Biochemist: This site on MLLT10, the DOT1L cofactor, mixes greasy side chains, acidic loops and an exposed strand edge. How does one minibinder accommodate all three?

The target sequence: MREMVGGCCVCSDERGWAENPLVYCDGHGCSVAVHQACYGIVQVPTGPWFCRKCESQERAARVRCELCPHKDGALKRTDSGGWAHVVCALYIPEVQFANVLTMEPIILQYVPHERYIKTCYICEDHGRESKAACGACMTCNRQGCRQAFHVTCAQMAGLLCEEEGPEADNVKYCGYCKHHYNKMVKKKTHNKSTLISSFSHSRGRSSSPSQEKQHHHHRQRKVSTSVDAFMGCGPIVLYALETMNEMTRKHL

The starting binder: MEREELYKFLKRELKFFLYIAAKNLGGKLSFREKRNFSDYFDSLTFVVRYRKPDGKDIVFVIRIDIGERVSIIEIFKLIEEAIKER

Predicted starting complex, target first:
């Protein structure tokens, strides 16, 4: 029996948008669905689309994620010539994407050896000791906790989170062991709101008016490129300011 | 798409892309947004600060007019080009 797949293999969100559609792999027997942005699809074809695994035509037994023991999901080539899940790359901090637009190849060379040494407690709890030792683990985000687990094991268990990072409005891709996840959820259900899809540690997720640029030093006005972009249907204005901003006083 | 839903969508997707880009950079990216309502139309303004390893800042300002269809990938291309320019 096939497992129910309702959303993106990377972000788990079931919603699709015209601006970031869900794209379904047309490979025989492939259940991969990804948002265009989550898989770095530059142009969604009008005809069939194939994920990199299906496109490669490699035998399924040879296509294995270097970061976890799970076979299903959205995979990309690595810098070593192997494969890795996009979600694993996203949630392991030292994993990079060589091309940030296409999200490939996945760069593994900076992952500390320590992550490969740790065993996944989720695999161990299910009696899968050989799988527990393979791949590379992430660590529970609770300060002081040393529990380690595969990204995909956490994903299947519902333990991955998108949280506000230490800087305002940044995102942190993290996960918790089941014990600390349950503690976090109990705290949130004590509040009146029951919207579980949005987790927040602080006011960082609420938008605040950006403060005016702090008065700091930039004797020369530097004007970076302003880009008026016509994207077929909508005006997008992007410009960049290289600034220490002491001379302008002005933000935006 | 409703304005609030579009705002949440754009914020989430920009954060996703900036996080991926930051993994490659030696500096730090931080994200700040403003929500502007003009007399003529709604727009969303996102302010991204990139602190380079040498201590210099680059500030990216992205304004998106609500009511027009926009491809999130095209926004990412513009940001990536702006980062490469510096």
């Amino acid at each position: 029996m096939r497992e129910m797949v309702g959303g993106c293999c990377v972000c788990s969100d079931e919603r699709g948008w015209a601006e970031n559609p869900l794209v379904y792999c047309d490979g025989h027997g492939c259940s991969v669905a990804v948002h265009q942005a989550c898989y770095g699809i530059v142009q969604v074809p009008t005809g069939p689309w194939f994920c990199r695994k299906c496109e490669s035509q490699e035998r399924a037994a040879r296509v294995r994620c270097e970061l976890c023991p799970h076979k299903d999901g959205a995979l990309k080539r690595t810098d070593s010539g192997g494969w890795a899940h996009v979600v694993c790359a996203l949630y392991i901090p030292e994993v990079q994407f060589a091309n940030v637009l296409t999200m490939e190849p996945i760069i593994l060379q900076y992952v500390p050896h320590e992550r490969y040494i740790k065993t996944c407690y989720i695999c161990e709890d299910h009696g899968r000791e050989s799988k527990a030792a393979c791949g590379a683990c992430m660590t529970c985000n609770r300060q002081g906790c040393r529990q380690a687990f595969h990204v995909t094991c956490a994903q299947m268990a519902g333990l991955l989170c998108e949280e506000e990072g230490p800087e305002a409005d940044n995102v942190k891709y993290c996960g918790y062991c089941k014990h600390h996840y349950n503690k976090m959820v109990k705290k949130k259900t004590h509040n009146k709101s029951t919207l579980i899809s949005s987790f927040s540690h602080s006011r960082g997720r609420s938008s605040s008016p950006s403060q005016e640029k702090q008065h700091h030093h930039h004797r020369q006005r530097k004007v970076s490129t302003s880009v008026d972009a016509f994207m077929g249907c909508g005006p997008i204005v992007l410009y960049a300011l290289e600034t220490m901003n002491e001379m302008t006083r002005k933000h935006l | 798409m409703e304005r609030e839903e579009l705002y949440k969508f754009l914020k989430r997707e920009l954060k996703f892309f900036l996080y991926i880009a930051a993994k490659n950079l030696g500096g730090k990216l931080s994200f700040r947004e403003k929500r502007n309502f003009s007399d003529y139309f709604d727009s969303l303004t996102f302010v991204v600060r990139y602190r380079k390893p040498d201590g210099k800042d680059i500030v990216f300002v992205i304004r998106i007019d609500i009511g027009e269809r926009v491809s999130i990938i095209e926004i990412f291309k513009l940001i990536e080009e702006a980062i490469k320019e510096r």

Structural biologist: It lays its first helix across the greasy patch, its first strand beside an acidic loop, and its third strand along that edge. Every structure and effect here is predicted, with no binding measured.

Biochemist: Take K23V, F31Y, R49L and I58T. Binder Lys23 hydrogen-bonds to the target backbone at Ala89, Leu90, Ile92 and Val95, and Phe31's backbone bonds to target Asn170.

Structural biologist: This variant is predicted to bind worse. Val23 only rests against target Gln96, while Tyr31 bonds to target Asp169. Valine has no amine to offer backbone carbonyls, which probably contributes.

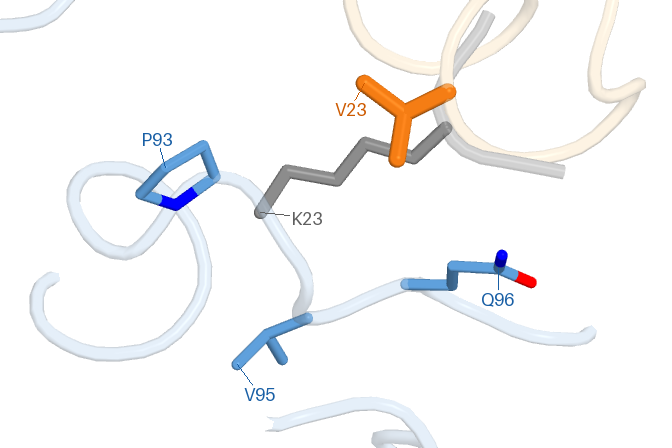
K23V near target Pro93, Val95 and Gln96, with the old side chain gray, the new orange and the target blue. These views use one predicted model apiece and draw its polar contacts as dashes; only those that persist from model to model count as bonds in the text.

Biochemist: What about R12H, F17K and F31I? Binder Arg12 forms salt bridges with target Asp13 and Glu162; Phe17 lies against target Val100 and Leu101.

Structural biologist: They are computed to be unfavorable. His12 loses the bridges, and Lys17 trades greasy packing for bonds to the target backbone, perhaps a poor exchange. Ile31 touches target Val171.

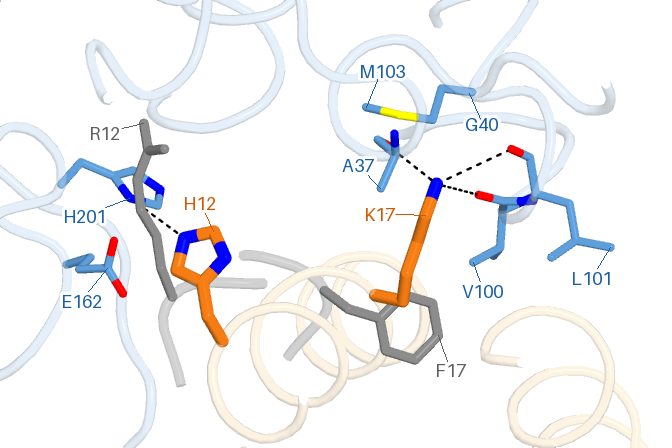
R12H and F17K with target Val100, Leu101 and Glu162.

Biochemist: And V59Y, R69L and I72Y? The backbones of binder Val59 and Ile72 pair with target Leu241 and Glu19, respectively; Arg69 makes little contact.

Structural biologist: That is a much poorer predicted binder. Both pairings disappear, although Leu69 reaches target Glu19 and Tyr72 meets target Ala37. The bulky rings may push the backbones apart.

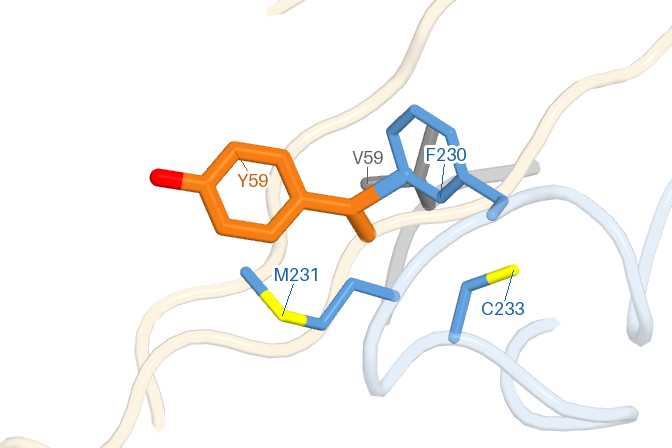
V59Y near target Phe230, Met231 and Cys233.

Biochemist: Consider M1I, K56F and D65I. Binder Met1 touches target Trp17, Lys56 grazes target Glu242 and Met244, and Asp65 meets target Pro235.

Structural biologist: They are predicted to be tolerated, without gain, so the starting design stays. Phe56 settles against target Glu242 and Met244 while the other two lose contact, possibly cancelling out.

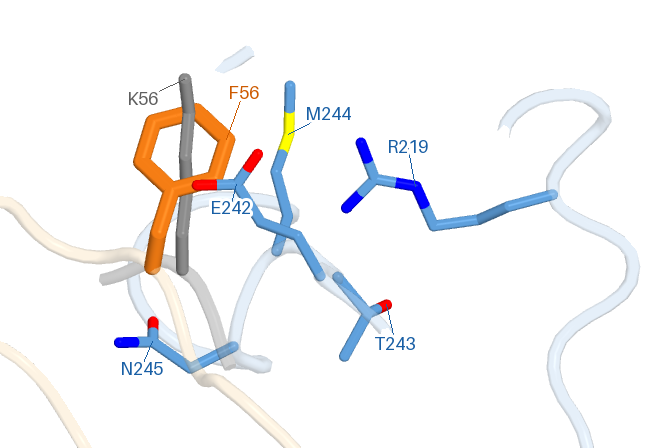
K56F beside target Glu242 and Met244.

Biochemist: Next come Y19W, E33A and F60W. Binder Tyr19 contacts target Leu90 and Tyr173, Glu33 sits near target Asp169, and Phe60 covers target Ala240.

Structural biologist: This combination is predicted to be advantageous and becomes the current lead. Trp19 adds target Val171 and Lys172 and hydrogen-bonds to the Leu90 backbone. Ala33 removes a like-charge pairing, and Trp60 keeps its predecessor's contact. Broader packing and less repulsion could both help.

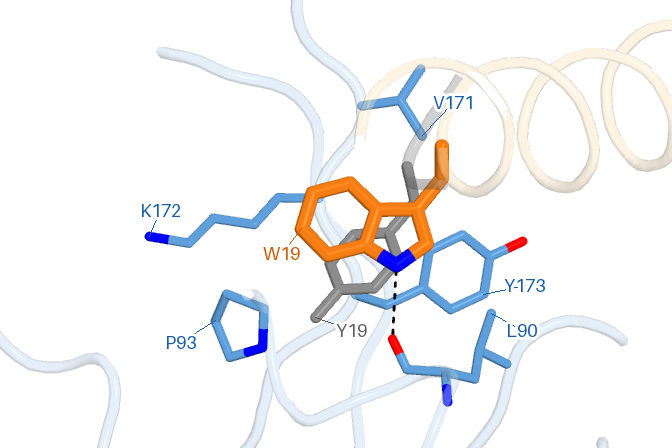
Y19W among target Leu90, Val171, Lys172 and Tyr173.

Biochemist: From there, F16P, K28I and R63W? Binder Phe16 nestles among target Cys38, Leu90, Met103 and Tyr173. Lys28 skims target Asn170, and Arg63's backbone pairs with target Val237.

Structural biologist: The variant is predicted to bind worse. Pro16 largely vacates the patch, and Trp63 loses the pairing. Proline also lacks the amide hydrogen a helix uses, so it may distort this one.

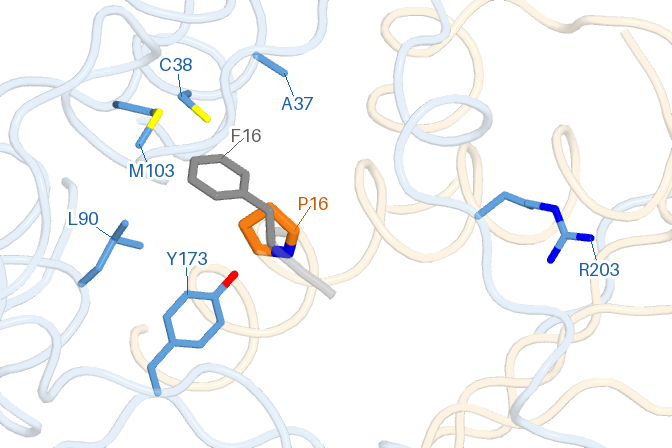
F16P near target Cys38, Leu90, Met103 and Tyr173.

Biochemist: How about E13Q, I73F, L78M and E85D? Binder Glu13 hydrogen-bonds to target Asn20; the other three only brush the target.

Structural biologist: These are computed to be neutral, and the current lead stays. Gln13 keeps the bond, so charge seems unnecessary there. Phe73 spreads over target Gln36, Ile41 and Val42, and Met78 reaches target Ile236, without net benefit.

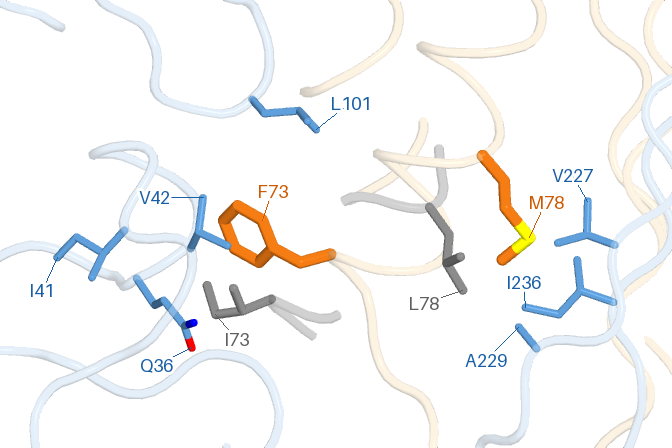
I73F and L78M with target Gln36, Ile41, Val42 and Ile236.

Biochemist: Take F16L, S30K and F31R. Binder Phe16 fills the greasy patch, Ser30 and Phe31 bond to the backbone of target Asp169, and Phe31 touches target Val171.

Structural biologist: They are predicted to be severely damaging. No reliable binding arrangement emerges, so the new contacts cannot be read. Losing both aromatic rings is a plausible cause.

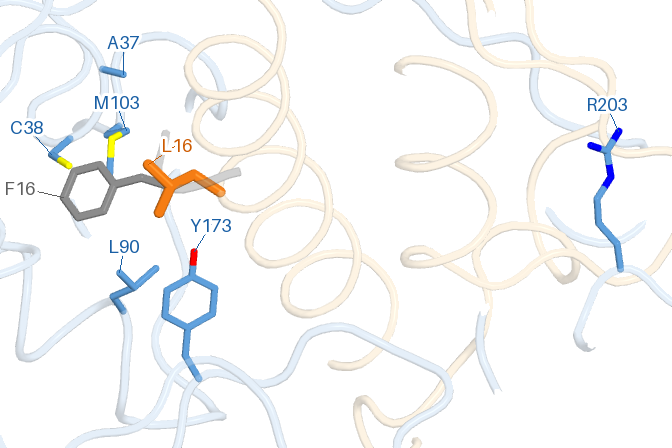
F16L with target Cys38, Leu90, Met103 and Tyr173.

Biochemist: What of K15I, A33S, R35K and I58L? Binder Lys15 bridges to target Glu164 and touches target Val171. Ile58 meets target Glu242; Ala33 and Arg35 have no steady partner.

Structural biologist: This is a better predicted binder and becomes the current lead. Ile15 leans on target Tyr173, Ser33 hydrogen-bonds to the backbone of target Pro166, and binder Leu29 now pairs with target Val171. Positions 35 and 58 keep their roles. A closer fit to the acidic loop may outweigh the lost salt bridge.

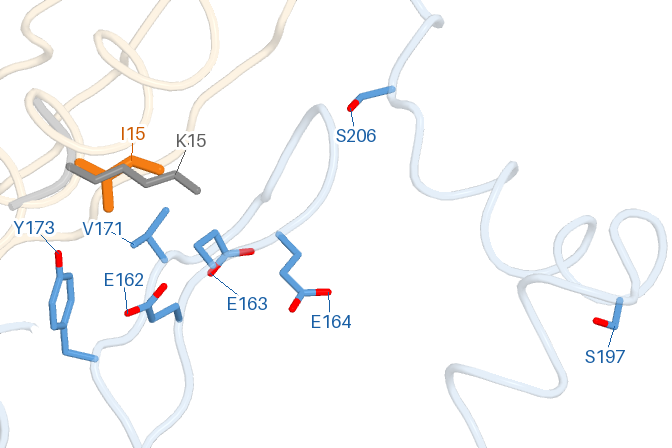
K15I near target Glu164, Val171 and Tyr173.

Biochemist: Then L10K, D54N and V59T? Binder Leu10 has no steady target contact, Asp54 lies near target Glu242, and Val59 pairs with target Leu241.

Structural biologist: They are predicted to bind far worse. Thr59 keeps the pairing and Asn54 removes a repulsion, so those contacts don't explain it. Lys10 might unsettle the binder's own fold.

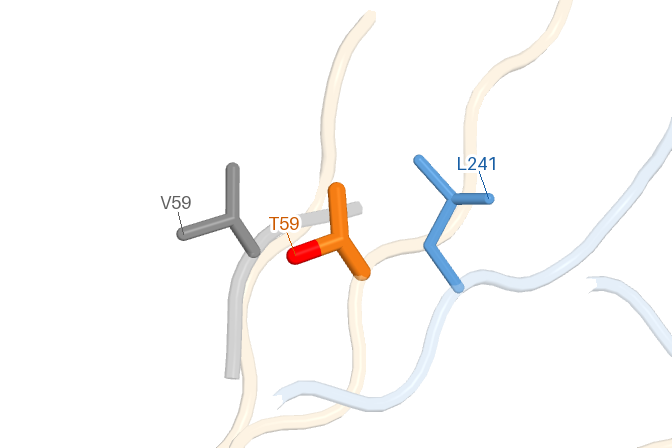
V59T beside target Leu241.

Biochemist: Consider S30K, K35R and I73M. Binder Ser30 rests on target Asp169, Lys35 has no partner, and Ile73 touches target Gln36.

Structural biologist: The set is computed to be unfavorable. Met73 gains packing, but Lys30 leaves target Asp169, and binder Leu29 loses its backbone pairing. Lysine may fit poorly here despite the nearby acids.

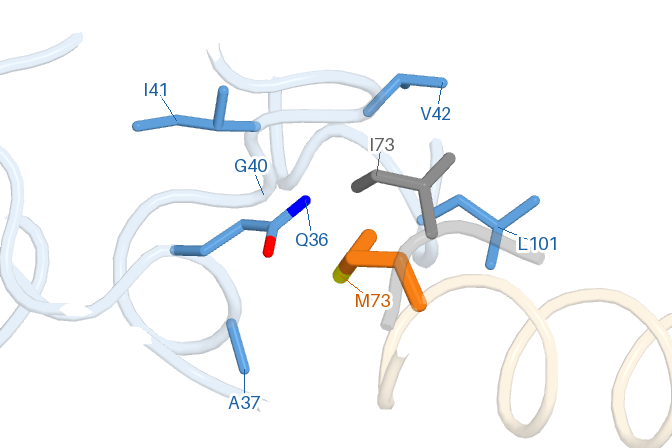
I73M near target Gln36, Ala37 and Ile41.

Biochemist: And E13D, F31V, V70H and E74D? Binder Glu13 bonds to target Asn20, while Phe31 now lies along target Glu163, Pro166, Glu167, Ala168 and Val171. The others contribute little contact.

Structural biologist: The result is a far poorer predicted binder, docked differently. Of that loop, Val31 retains only target Val171, and Asp13 loses its bond. Both may be too short for their partners.

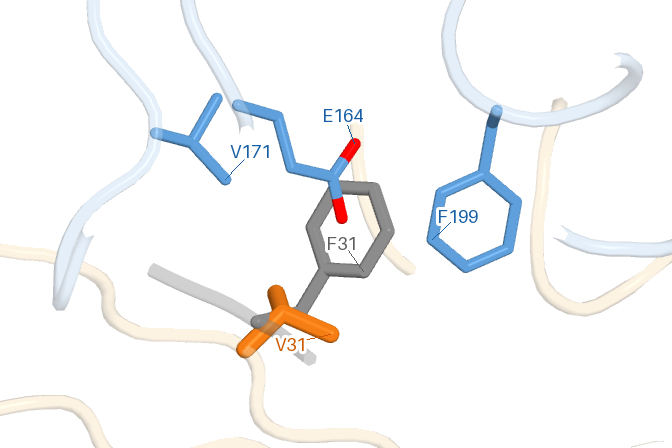
F31V near target Glu164 and Val171.

Biochemist: What about F9S, R12Y, L29W and W60A? Binder Phe9 covers target Trp17, Glu19 and Asn20, and Arg12 bridges target Asp13 and Glu162. Leu29 pairs with target Val171; Trp60 spans target Leu238 to Ala240.

Structural biologist: Together they are predicted to be very damaging. Ser9 keeps only target Trp17, and the other three scarcely reach the target. With losses so widespread, no single substitution can be blamed.

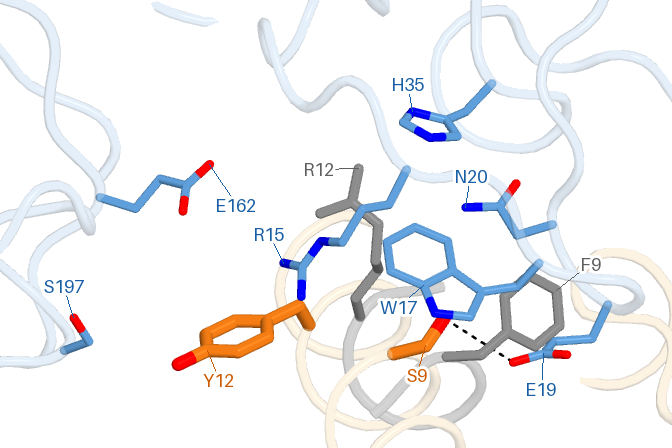
R12Y and F9S with target Trp17, Glu19, Asn20 and Glu162.

Biochemist: Suppose F9S comes with R32Y, R69E and V70I. Binder Arg32 bridges target Glu167 and Asp169, Arg69 bridges target Glu19, and Val70 grazes it.

Structural biologist: That variant is predicted to bind much worse. Ser9 hydrogen-bonds to target Glu19, but Tyr32 and Glu69 lose the salt bridges. Removing positive charge opposite acidic loops is a likely cost.

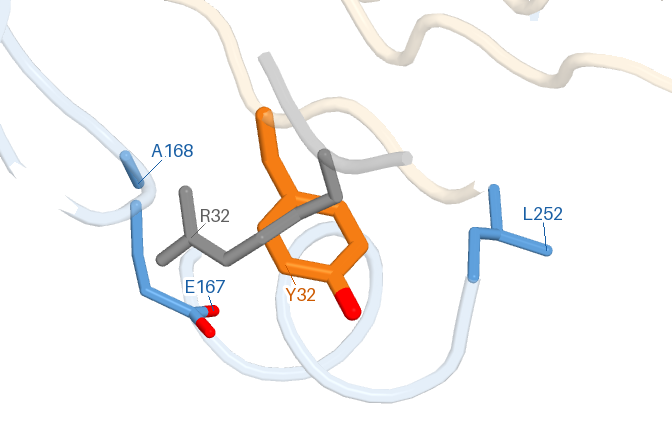
R32Y near target Glu167 and Ala168.

Biochemist: How do K11N, F16M, F17V and E68Q fare? Binder Lys11 bonds to the backbone of target Gly165, Phe16 and Phe17 cover the greasy patch, and Glu68 has no partner.

Structural biologist: They are computed to be strongly unfavorable. Asn11 loses the bond, Met16 gives up target Met103, and Val17 hardly reaches target Val100 and Leu101. Hydrophobicity without a ring's breadth may be insufficient.

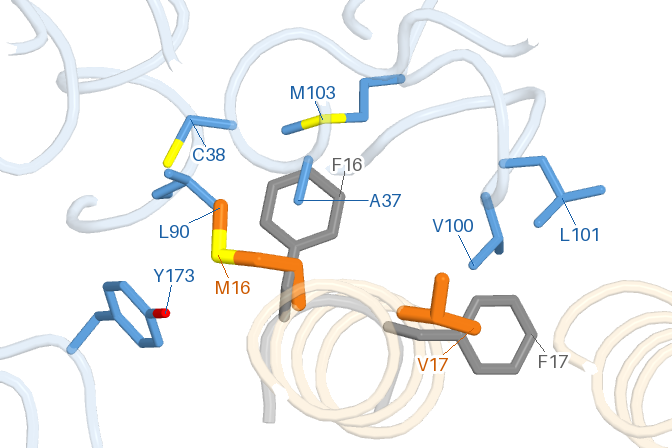
F16M and F17V with target Leu90, Val100, Leu101 and Met103.

Biochemist: Take D57K, I62L and R63E. The backbones of binder Asp57 and Arg63 pair with target Thr243 and Val237, respectively, and Ile62 touches target Leu238.

Structural biologist: This is a much poorer predicted binder. Leu62 keeps its contact, but both pairings go. Side chains presumably influence how the strand sits, even where the backbone makes the bonds.

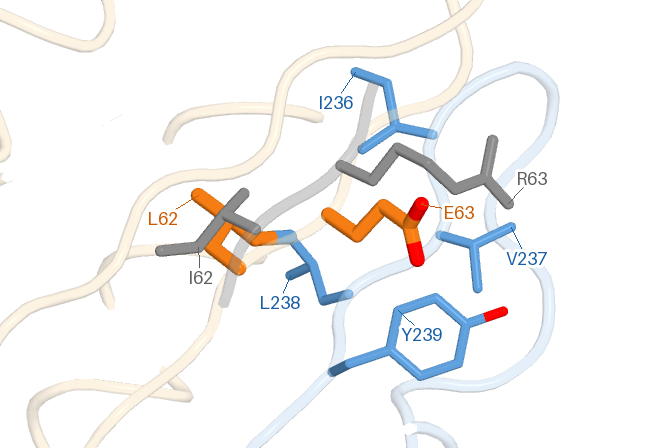
R63E and I62L beside target Val237, Leu238 and Tyr239.

Biochemist: And R12K, E68A and F76V? Besides its bridges, binder Arg12 lies against target Trp17. Glu68 has no partner, and Phe76 skims target Ala37 and Leu101.

Structural biologist: They are predicted to be highly damaging. Lys12 bridges only target Asp13, and binder Phe17 slips off target Val100 and Leu101. Arginine's broad, flat head may matter beyond its charge, and Phe76 may brace the helices.

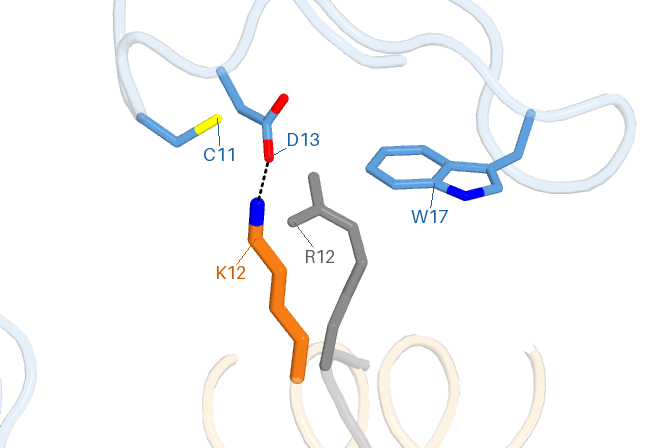
R12K beside target Cys11, Asp13 and Trp17.

Biochemist: Which design comes out best, and what does this target want?

Structural biologist: The best carries K15I, Y19W, E33S, R35K, I58L and F60W. It is predicted to bind far better than the start, with a confidently modelled interface.

Its sequence: MEREELYKFLKRELIFFLWIAAKNLGGKLSFRSKKNFSDYFDSLTFVVRYRKPDGKDLVWVIRIDIGERVSIIEIFKLIEEAIKER

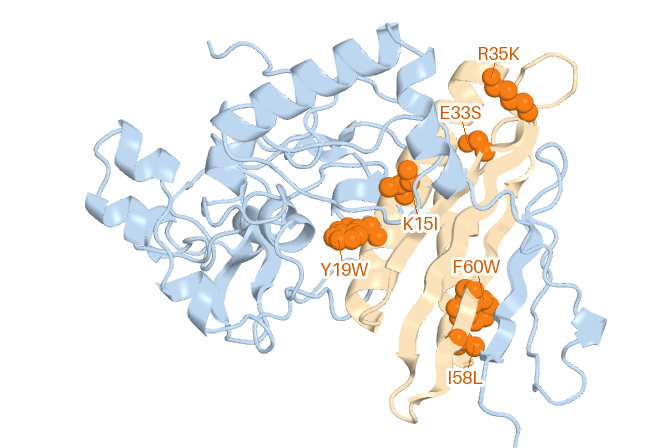
The final complex, target pale blue and binder pale orange, with changed side chains as orange spheres.

Structural biologist: Because substitutions came in groups, each preference is an inference. On the binder's first helix, the predictions favor aromatic rings at 9, 16 and 17, tryptophan at 19 against target Leu90 and Tyr173, and isoleucine at 15. They favor Lys23 for the target's backbone carbonyls and Arg12 for target Asp13 and Glu162.

Along the acidic loop, they favor binder Leu29, Phe31, Arg32 and small serines at 30 and 33. The third strand should keep its backbone pairing with target Val237 to Thr243, with Trp60 alongside.

They disfavor shrinking the aromatic anchors, putting proline in the helix, removing arginines that face acids and disturbing the paired strand. Extra packing at binder position 73 brings no evident predicted gain.